User: The target is a START domain protein from the hookworm Necator americanus.
Its sequence: MASLDAVAVGDEAMKDLIALVESGEDGWKELWTDDGIVFHTKKGVEPCLVDIIRCRFMLEDTDLATVKAMVTPWLPYRMQWDEILQKCELVEELDKGYRLMHHVTKKKFPLSPRDSVDVVSTVCEPNRVLVSARSVPTAGPAPTSDIIRTYQHLGAYCFCVSGEHNVEFTMYFQCDLNISAPAFIQKLIDKAKPRLMCDKAKSLRRAIKKIQIDAAHLEKW
The starting design, a 63-residue minibinder: DEVFDQMLDFAREMRRSGRGSARLYRVFRDIGVTLDEFIDAVLEFHALGRRDPDEFIDWVNRR

Backbone model:
């Protein structure tokens, strides 16, 4: 029962990601650019009205297989570079190769640690990889008092071949951080979300040049 | 910009009144600082002649 529900959530999340990626530039508003990392926002639509943040940047001298291994949360590389995470653990393997993952973030002002339990699915195409994650509220582990349980409507990557030796990487983040705070604090939080994504993007860009991927994790498709 | 001015007004009122509530302390704990730490940080940053909210976030995290 729970695993069937999670697979359906994963299917819907990937469908939504594909639609988002292919919908063009309507509704995206530029926030800023830092060191070649470009940020936009788009208003969310039912069933999640939280804004979507998009972060796009180039990964040089790499390929899709390497990038996929770097970002796959059940491989050992994710925790070597992802500065946002304090924990990234496999909860359960599901049908269709989907996996439930428990993601826990570090404390970083103005956010105390958050966690989510997310179904992760991947679509591999010759020149593009899509990775989606969406929270499954009924899945374990149960929330604890010292970490704020969040609902990630979409946490996703889209990365594409760009020229002969590069990969264009896009991150999407749409998450209800479960904060009830005065409006000015909410505005401060809204500024902090893309900054955390920027730190993550810079960490990945550095890591792609340093971390060696086990040949067994370099997949062909 | 407007966000830091609102933080500053809030910090000054809290310092003047001393009226932290249990609910308010819980809200700030959930954003990764105590209410008192937030107030002190805002006032200190302002005293340094600074008011950019993005710089404030970085400054608090480095302290």
């Amino acid at each position: 029962m729970a695993s069937l529900d999670a697979v359906a959530v994963g299917d819907e999340a990937m469908k939504d990601l594909i639609a988002l990626v292919e919908s063009g530039e309507d509704g995206w508003k530029e926030l800023w650019t830092d060191d070649g990392i470009v940020f936009h926002t788009k208003k969310g639509v039912e069933p999640c009205l939280v804004d979507i943040i998009r972060c796009r940047f180039m990964l040089e001298d790499t390929d899709l297989a390497t990038v996929k291994a770097m970002v796959t949360p059940w491989l050992p590389y994710r925790m070597q570079w992802d500065e946002i995470l304090q924990k990234c653990e496999l909860v359960e393997e599901l049908d269709k190769g989907y996996r439930l993952m428990h993601h826990v973030t570090k404390k970083k002002f103005p956010l105390s640690p958050r966690d989510s339990v997310d179904v992760v699915s991947t679509v591999c195409e010759p020149n593009r990889v899509l990775v989606s994650a969406r929270s499954v509220p009924t899945a374990g582990p149960a929330p604890t008092s010292d970490i704020i349980r969040t609902y990630q409507h979409l946490g996703a990557y889209c990365f594409c071949v760009s020229g002969e030796h590069n990969v264009e990487f896009t991150m999407y983040f749409q998450c209800d951080l479960n904060i009830s705070a005065p409006a000015f604090i909410q505005k401060l939080i809204d500024k902090a979300k893309p900054r955390l994504m920027c730190d993550k993007a810079k960490s990945l860009r550095r890591a792609i040049k340093k971390i060696q991927i086990d040949a067994a994790h370099l997949e062909k498709w | 910009d407007e966000v830091f001015d609102q933080m500053l007004d809030f910090a000054r009122e809290m310092r003047r009144s001393g009226r932290g509530s249990a609910r308010l302390y819980r809200v700030f704990r959930d954003i990764g600082v105590t209410l008192d730490e937030f107030i002190d940080a805002v006032l200190e940053f302002h005293a340094l002649g600074r008011r950019d909210p993005d710089e404030f976030i970085d400054w608090v995290n480095r302290r």
Where do they meet?

Reply: The target's site spans a loop from Lys107 to Ser112, nearby Arg114 and Ile148, a loop from Asn178 to Pro182, and a helix from Phe184 to Arg195. Below, residues numbered above 100 are the target's and the rest are the binder's. All structures and outcomes here are computed rather than measured, with each mutation's effect deduced from how a prediction model rates the interface.

User: What does R23L/V33I do? Arg23 has no lasting target contact, and Val33, in a loop, rests against Phe109.

Reply: It is predicted to be tolerated, and the starting design remains the current lead. Leu23 makes no stable contact either, while Ile33 meets the same ring as valine.

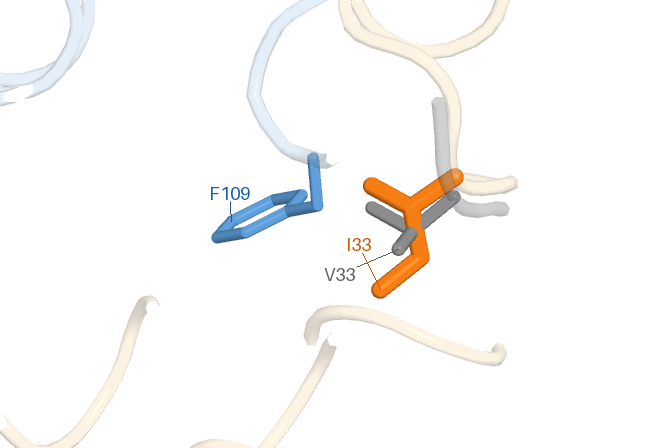
V33I beside Phe109, with the old side chain gray, the new one orange and target residues blue. Only one of the repeated predictions is pictured each time, with dashes for its possible hydrogen bonds; the description keeps to bonds found in a majority of the models.

User: And F10L/N61L? Phe10 touches Phe184, while Asn61 lies against Lys108 and Phe109 and hydrogen-bonds to the latter's backbone.

Reply: The modelled interface deteriorates. The binder docks differently, with Leu10 out of contact and Leu61 against Leu188, Lys191, Ala192 and Arg195. Leucine's side chain cannot hydrogen-bond, which may release an anchor, though losing the Phe10 ring could also matter.

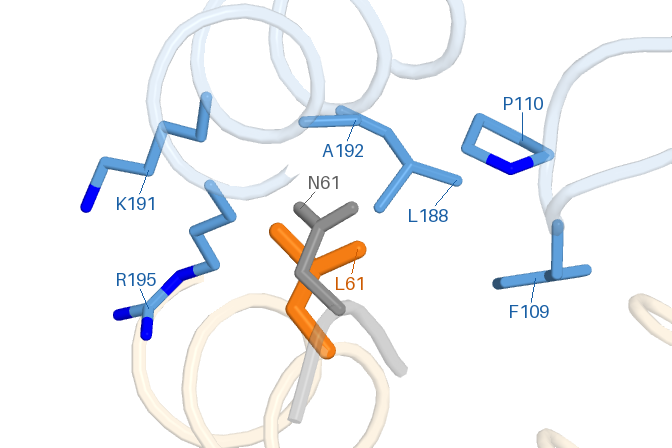
N61L near Leu188, Lys191, Ala192 and Arg195, with the earlier binder superimposed on the new pose.

User: What about F10H/V33Y, changing residues that touch Phe184 and Phe109, respectively?

Reply: This mutant scores below the current lead. His10 still meets Phe184, and Tyr33 reaches Lys107, Phe109 and Pro110, hydrogen-bonding to the Phe109 backbone. However, Asp30 loses its Ile148 contact and cedes a Ser112 backbone bond to Ile31. Tyrosine's bulk or histidine's polarity may be responsible.

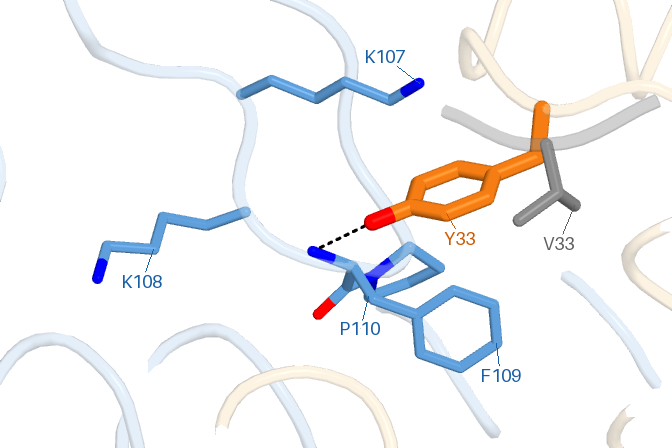
V33Y alongside Lys107, Lys108, Phe109 and Pro110.

User: How does V33D/N61I fare? Both original residues contact Phe109, Asn61 with a hydrogen bond.

Reply: It is expected to reduce affinity. The binder shifts, Asp33 only grazes Ser112, and Ile61 settles on the target helix as Leu61 did. Both positions abandon Phe109, suggesting that a charge at 33, the missing amide at 61, or both weaken the hold on that loop.

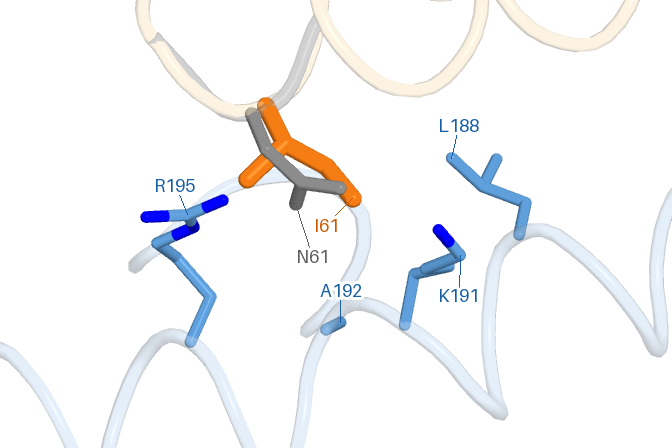
N61I near Leu188, Lys191, Ala192 and Arg195, with the earlier binder overlaid on the new pose.

User: And V33I/D54V? Val33 touches Phe109, and Asp54 forms salt bridges with Lys191 and Arg195.

Reply: The pair is predicted to be advantageous and becomes the current lead. Ile33 keeps Phe109, Val54 nestles against Lys191 and Arg195, and Val3 gains Leu188 and Lys191. Since V33I was part of a neutral mutant earlier, D54V is the likelier contributor. Exposed salt bridges often add little, whereas valine can cover the hydrocarbon stems of lysine and arginine.

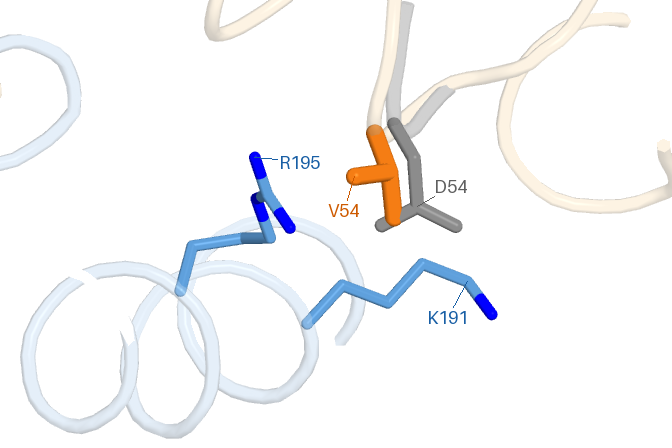
D54V next to Lys191 and Arg195.

User: What happens with R23L/F28E? Arg23 lacks a consistent partner, and Phe28 leans on Ile185.

Reply: The modelled interface improves, so both mutations are carried into the current lead. Leu23 now touches Pro182, while Glu28 has no regular contact. Arg26 gains a hydrogen bond to the Ser180 backbone, and the backbone of Arg29 bonds to Ser112, although some neighboring contacts disappear. The binder's second helix may sit more favorably, but neither mutation can be credited alone.

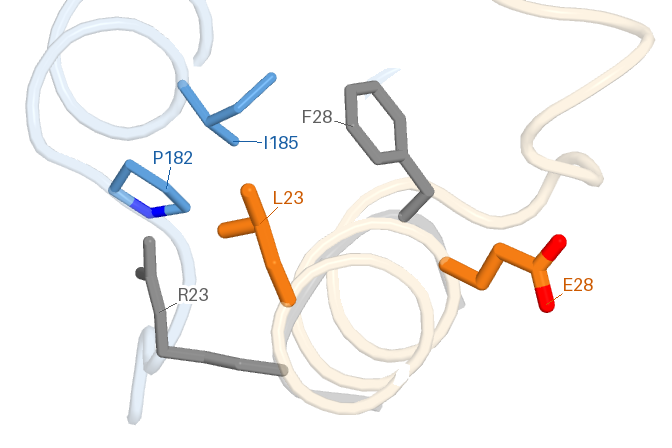
R23L and F28E with Pro182 and Ile185.

User: What of G20A/V27A? Gly20 is in a loop with no persistent target contact, and Val27 now lies against Ile185.

Reply: This one is predicted to be damaging. Ala20 finds no partner, Ala27 merely brushes Ala181, Pro182 and Ile185, and Arg26 loses its Ser180 bond. Alanine may be too small at 27, or the loop may need glycine's flexibility.

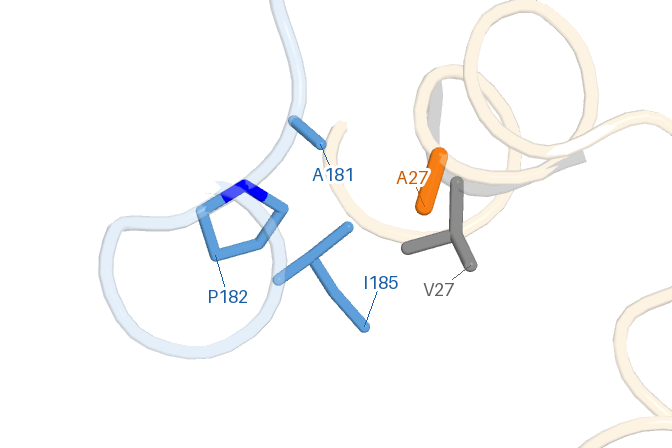
V27A facing Ala181, Pro182 and Ile185.

User: And L23T/V54T, where Leu23 touches Pro182 and Val54 touches Lys191 and Arg195?

Reply: It scores level with the current lead, which stays. Thr23 retains Pro182, and Thr54 retains only Arg195. Threonine resembles valine in shape, so a compact, uncharged residue may suffice at 54.

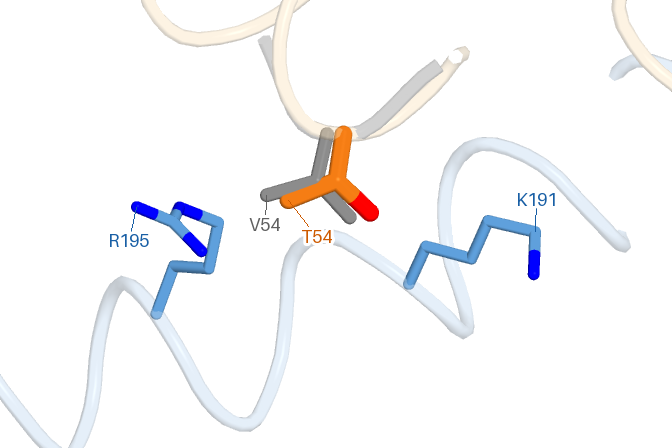
V54T beside Lys191 and Arg195.

User: How about Q6E/W59F? Gln6 rests on Phe184, while Trp59 has no stable target contact.

Reply: Predicted affinity is essentially unchanged, so neither is kept. Glu6 holds Phe184 and adds a salt bridge with Lys187, while Phe59 stays uninvolved. The new charge pair may gain little over contact with water.

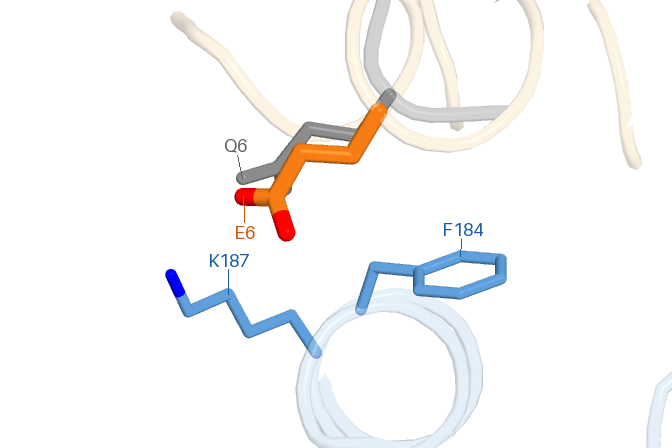
Q6E with Phe184 and Lys187.

User: What does L23A/L48Q do? Leu23 meets Pro182, and Leu48 sits outside the interface.

Reply: The mutant is predicted to be tolerated, without displacing the current lead. Ala23 only skims Pro182, Gln48 remains unengaged, and Arg26 loses its Ser180 bond. Neither that bond nor a large residue at 23 therefore seems essential.

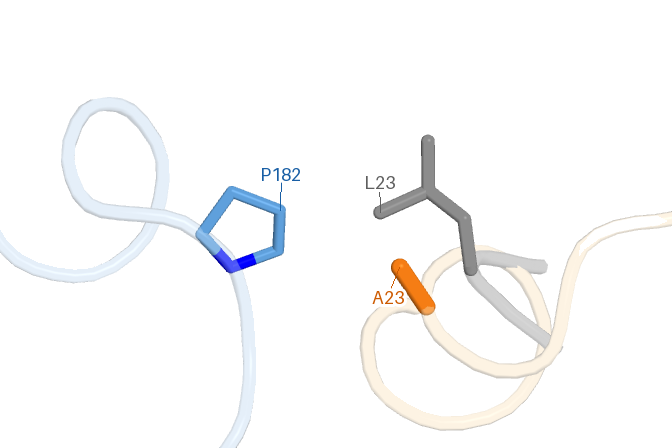
L23A near Pro182.

User: And V3Y/M7I? Val3 touches Lys187, Leu188 and Lys191, and Met7 lies across Phe184 and Leu188.

Reply: Affinity is expected to fall. Tyr3 keeps those partners and adds backbone hydrogen bonds at Phe184 and Leu188, but Ile7 hardly reaches its two, and Gln6 leaves Phe184. Tyrosine may crowd the helices apart, or branched isoleucine may lack methionine's reach.

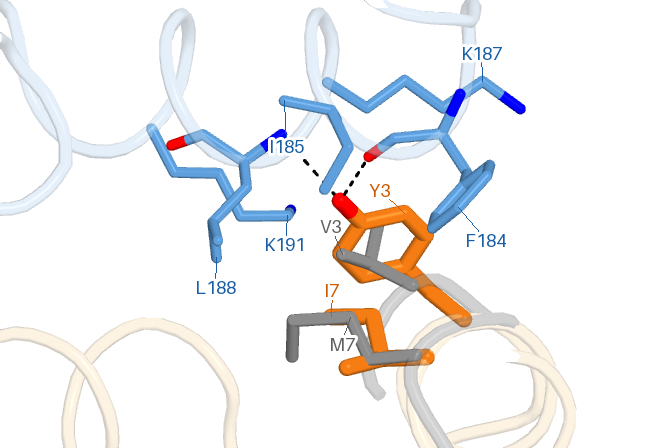
V3Y and M7I opposite Phe184, Lys187, Leu188 and Lys191.

User: What about M7F/F38E? Met7 contacts Phe184 and Leu188, and Phe38 contacts Phe109 and Ile185.

Reply: It scores below the current lead. Phe7 additionally reaches Phe109. Glu38 still touches Phe109 and forms a salt bridge with Lys107, but gives up Ile185, while Arg29 loses Ser112 and Ile148. A charge probably suits this hydrophobic cluster poorly, though the bulkier Phe7 could share the blame.

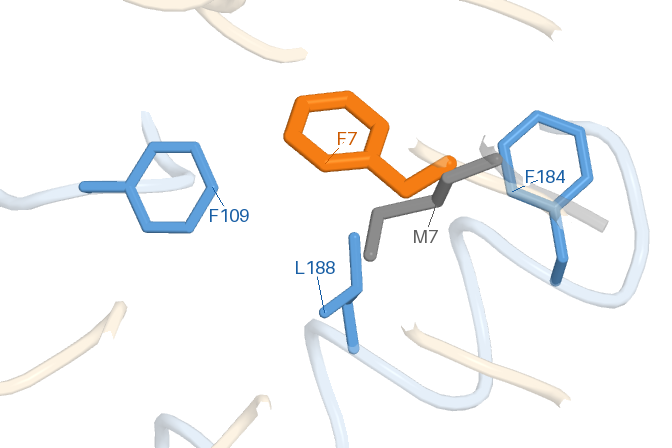
M7F among Phe109, Phe184 and Leu188.

User: How does I31Y/F38I compare? Both original residues touch Phe109 and Ile185, and Ile31 also touches Pro110.

Reply: The modelled interface deteriorates sharply. Tyr31 makes only glancing contacts with Pro110, Leu111, Ser112 and Arg114, and Ile38 retains just Phe109. Leu23 and Arg26 also lose their partners. Tyrosine probably cannot fit where Ile31 sits, and with both positions off Ile185, the hydrophobic center seems to loosen.

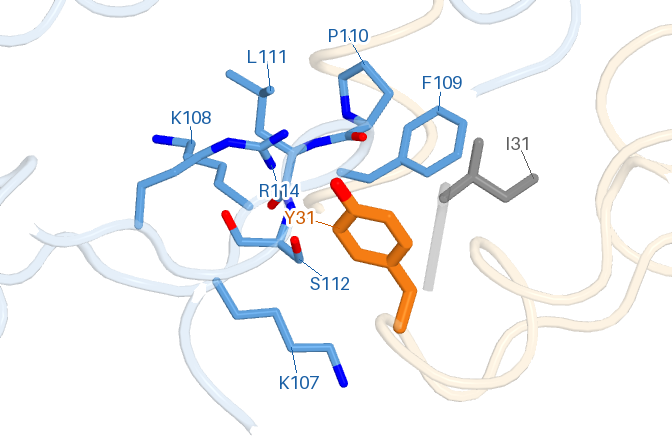
I31Y by the loop from Lys107 to Ser112 and Arg114, with the earlier binder superimposed on the new pose.

User: And I33V/V60I, at two positions bordering Phe109?

Reply: The predicted effect is neutral, and the current lead stands. Both new residues still touch the ring, which apparently accepts either branched hydrophobic side chain.

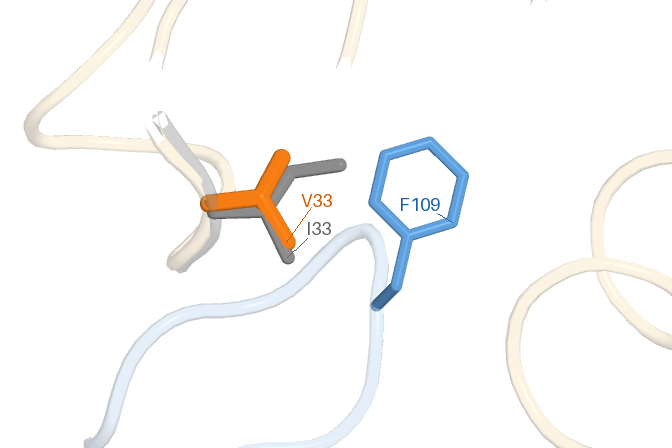
I33V next to Phe109.

User: What happens with F10R/V54Y? Phe10 lies against Phe184, and Val54 against Lys191 and Arg195.

Reply: This mutant is expected to reduce affinity. Both replacements keep their partners, and although Arg26 loses its Ser180 bond, that was tolerated before, so the contacts offer no clear explanation. Every mutant replacing Phe10 scores lower, hinting that its ring matters, but each carries a second mutation.

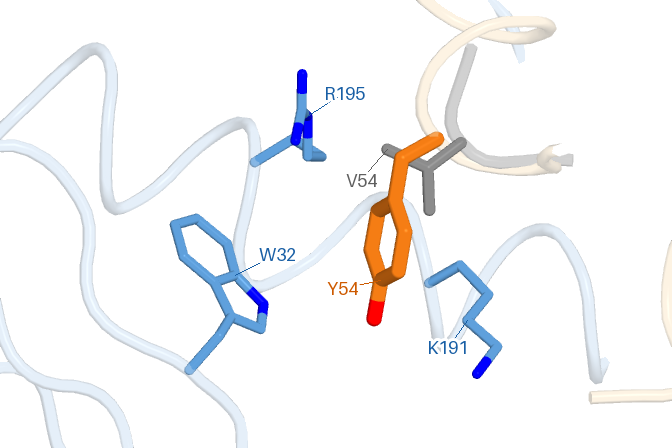
V54Y beside Lys191 and Arg195.

User: What about R29N/D30Y? Arg29 touches Ile148 and hydrogen-bonds with Ser112, Asn178 and Ser180. Asp30 has a salt bridge with Arg114 and hydrogen bonds with Ser112, Arg114 and the backbones of Ser180 and Ala181.

Reply: The pair is predicted to be damaging. Asn29 keeps only its backbone bond to Ser112. Tyr30 retains its own backbone's bonds and lies against Ile148, Ile179 and Ser180, but the salt bridge and the bonds to Ser180 and Ala181 vanish. Packing apparently cannot replace this polar network.

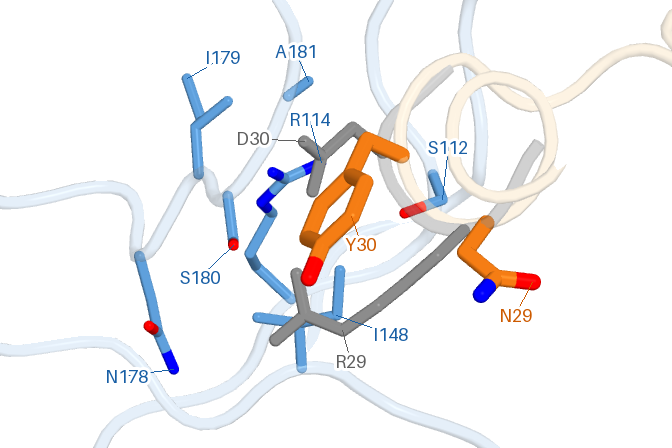
R29N and D30Y amid Ser112, Arg114, Ile148 and the loop from Asn178 to Ala181.

User: And E2S/I31N? Glu2 forms a salt bridge with Lys187, and Ile31 sits among Phe109, Pro110 and Ile185.

Reply: It scores far below the current lead. Ser2 has no lasting contact, and Asn31 offers only a hydrogen bond to the Pro110 backbone. Lost hydrophobic packing is the likelier cause, since the other mutant replacing Ile31 also drops steeply, though the salt bridge may contribute.

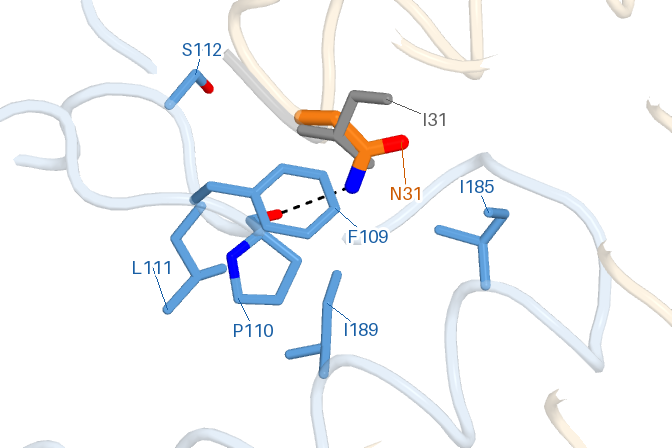
I31N with Phe109, Pro110, Leu111 and Ile185.

User: Which design is best overall?

Reply: The one carrying R23L/F28E/V33I/D54V. It scores far above the start, and its interface is predicted with confidence.
Its sequence: DEVFDQMLDFAREMRRSGRGSALLYRVERDIGITLDEFIDAVLEFHALGRRDPVEFIDWVNRR

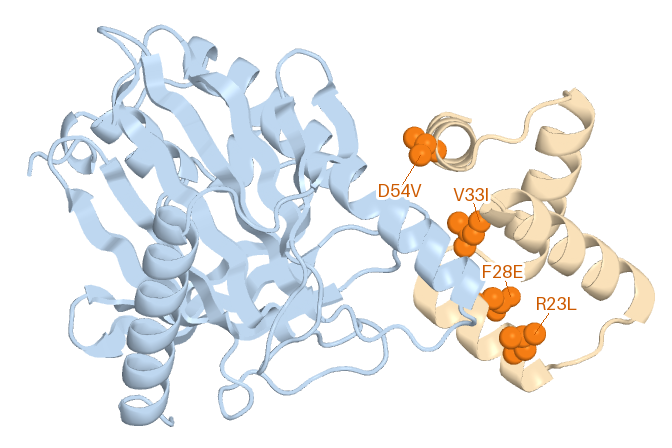
The final complex, with the target pale blue, the binder pale orange and side chains differing from the start as orange spheres.

User: So what does this target want from a binder?

Reply: The predictions favor a snug hydrophobic center on Phe109, Pro110 and Ile185, supplied by Ile31, Phe38 and Val27, with valine or isoleucine at 33 and 60. Along the target helix, they favor Val3, Met7, Phe10 and Ile57 covering Phe184 and Leu188, and a compact, uncharged residue at 54.

Polar side chains appear most useful where they grip the target's loops: Asn61 at the Phe109 backbone, and Arg29 and Asp30 around Arg114 and Ser180. Position 23 is permissive, and 28 needs no aromatic ring.

Because the mutations come in pairs, individual blame is uncertain. Still, the predictions argue against bulky or polar replacements at 31, charges at 33 or 38, aliphatic residues at 61, and trading close hydrophobic fit for extra hydrogen bonds or salt bridges.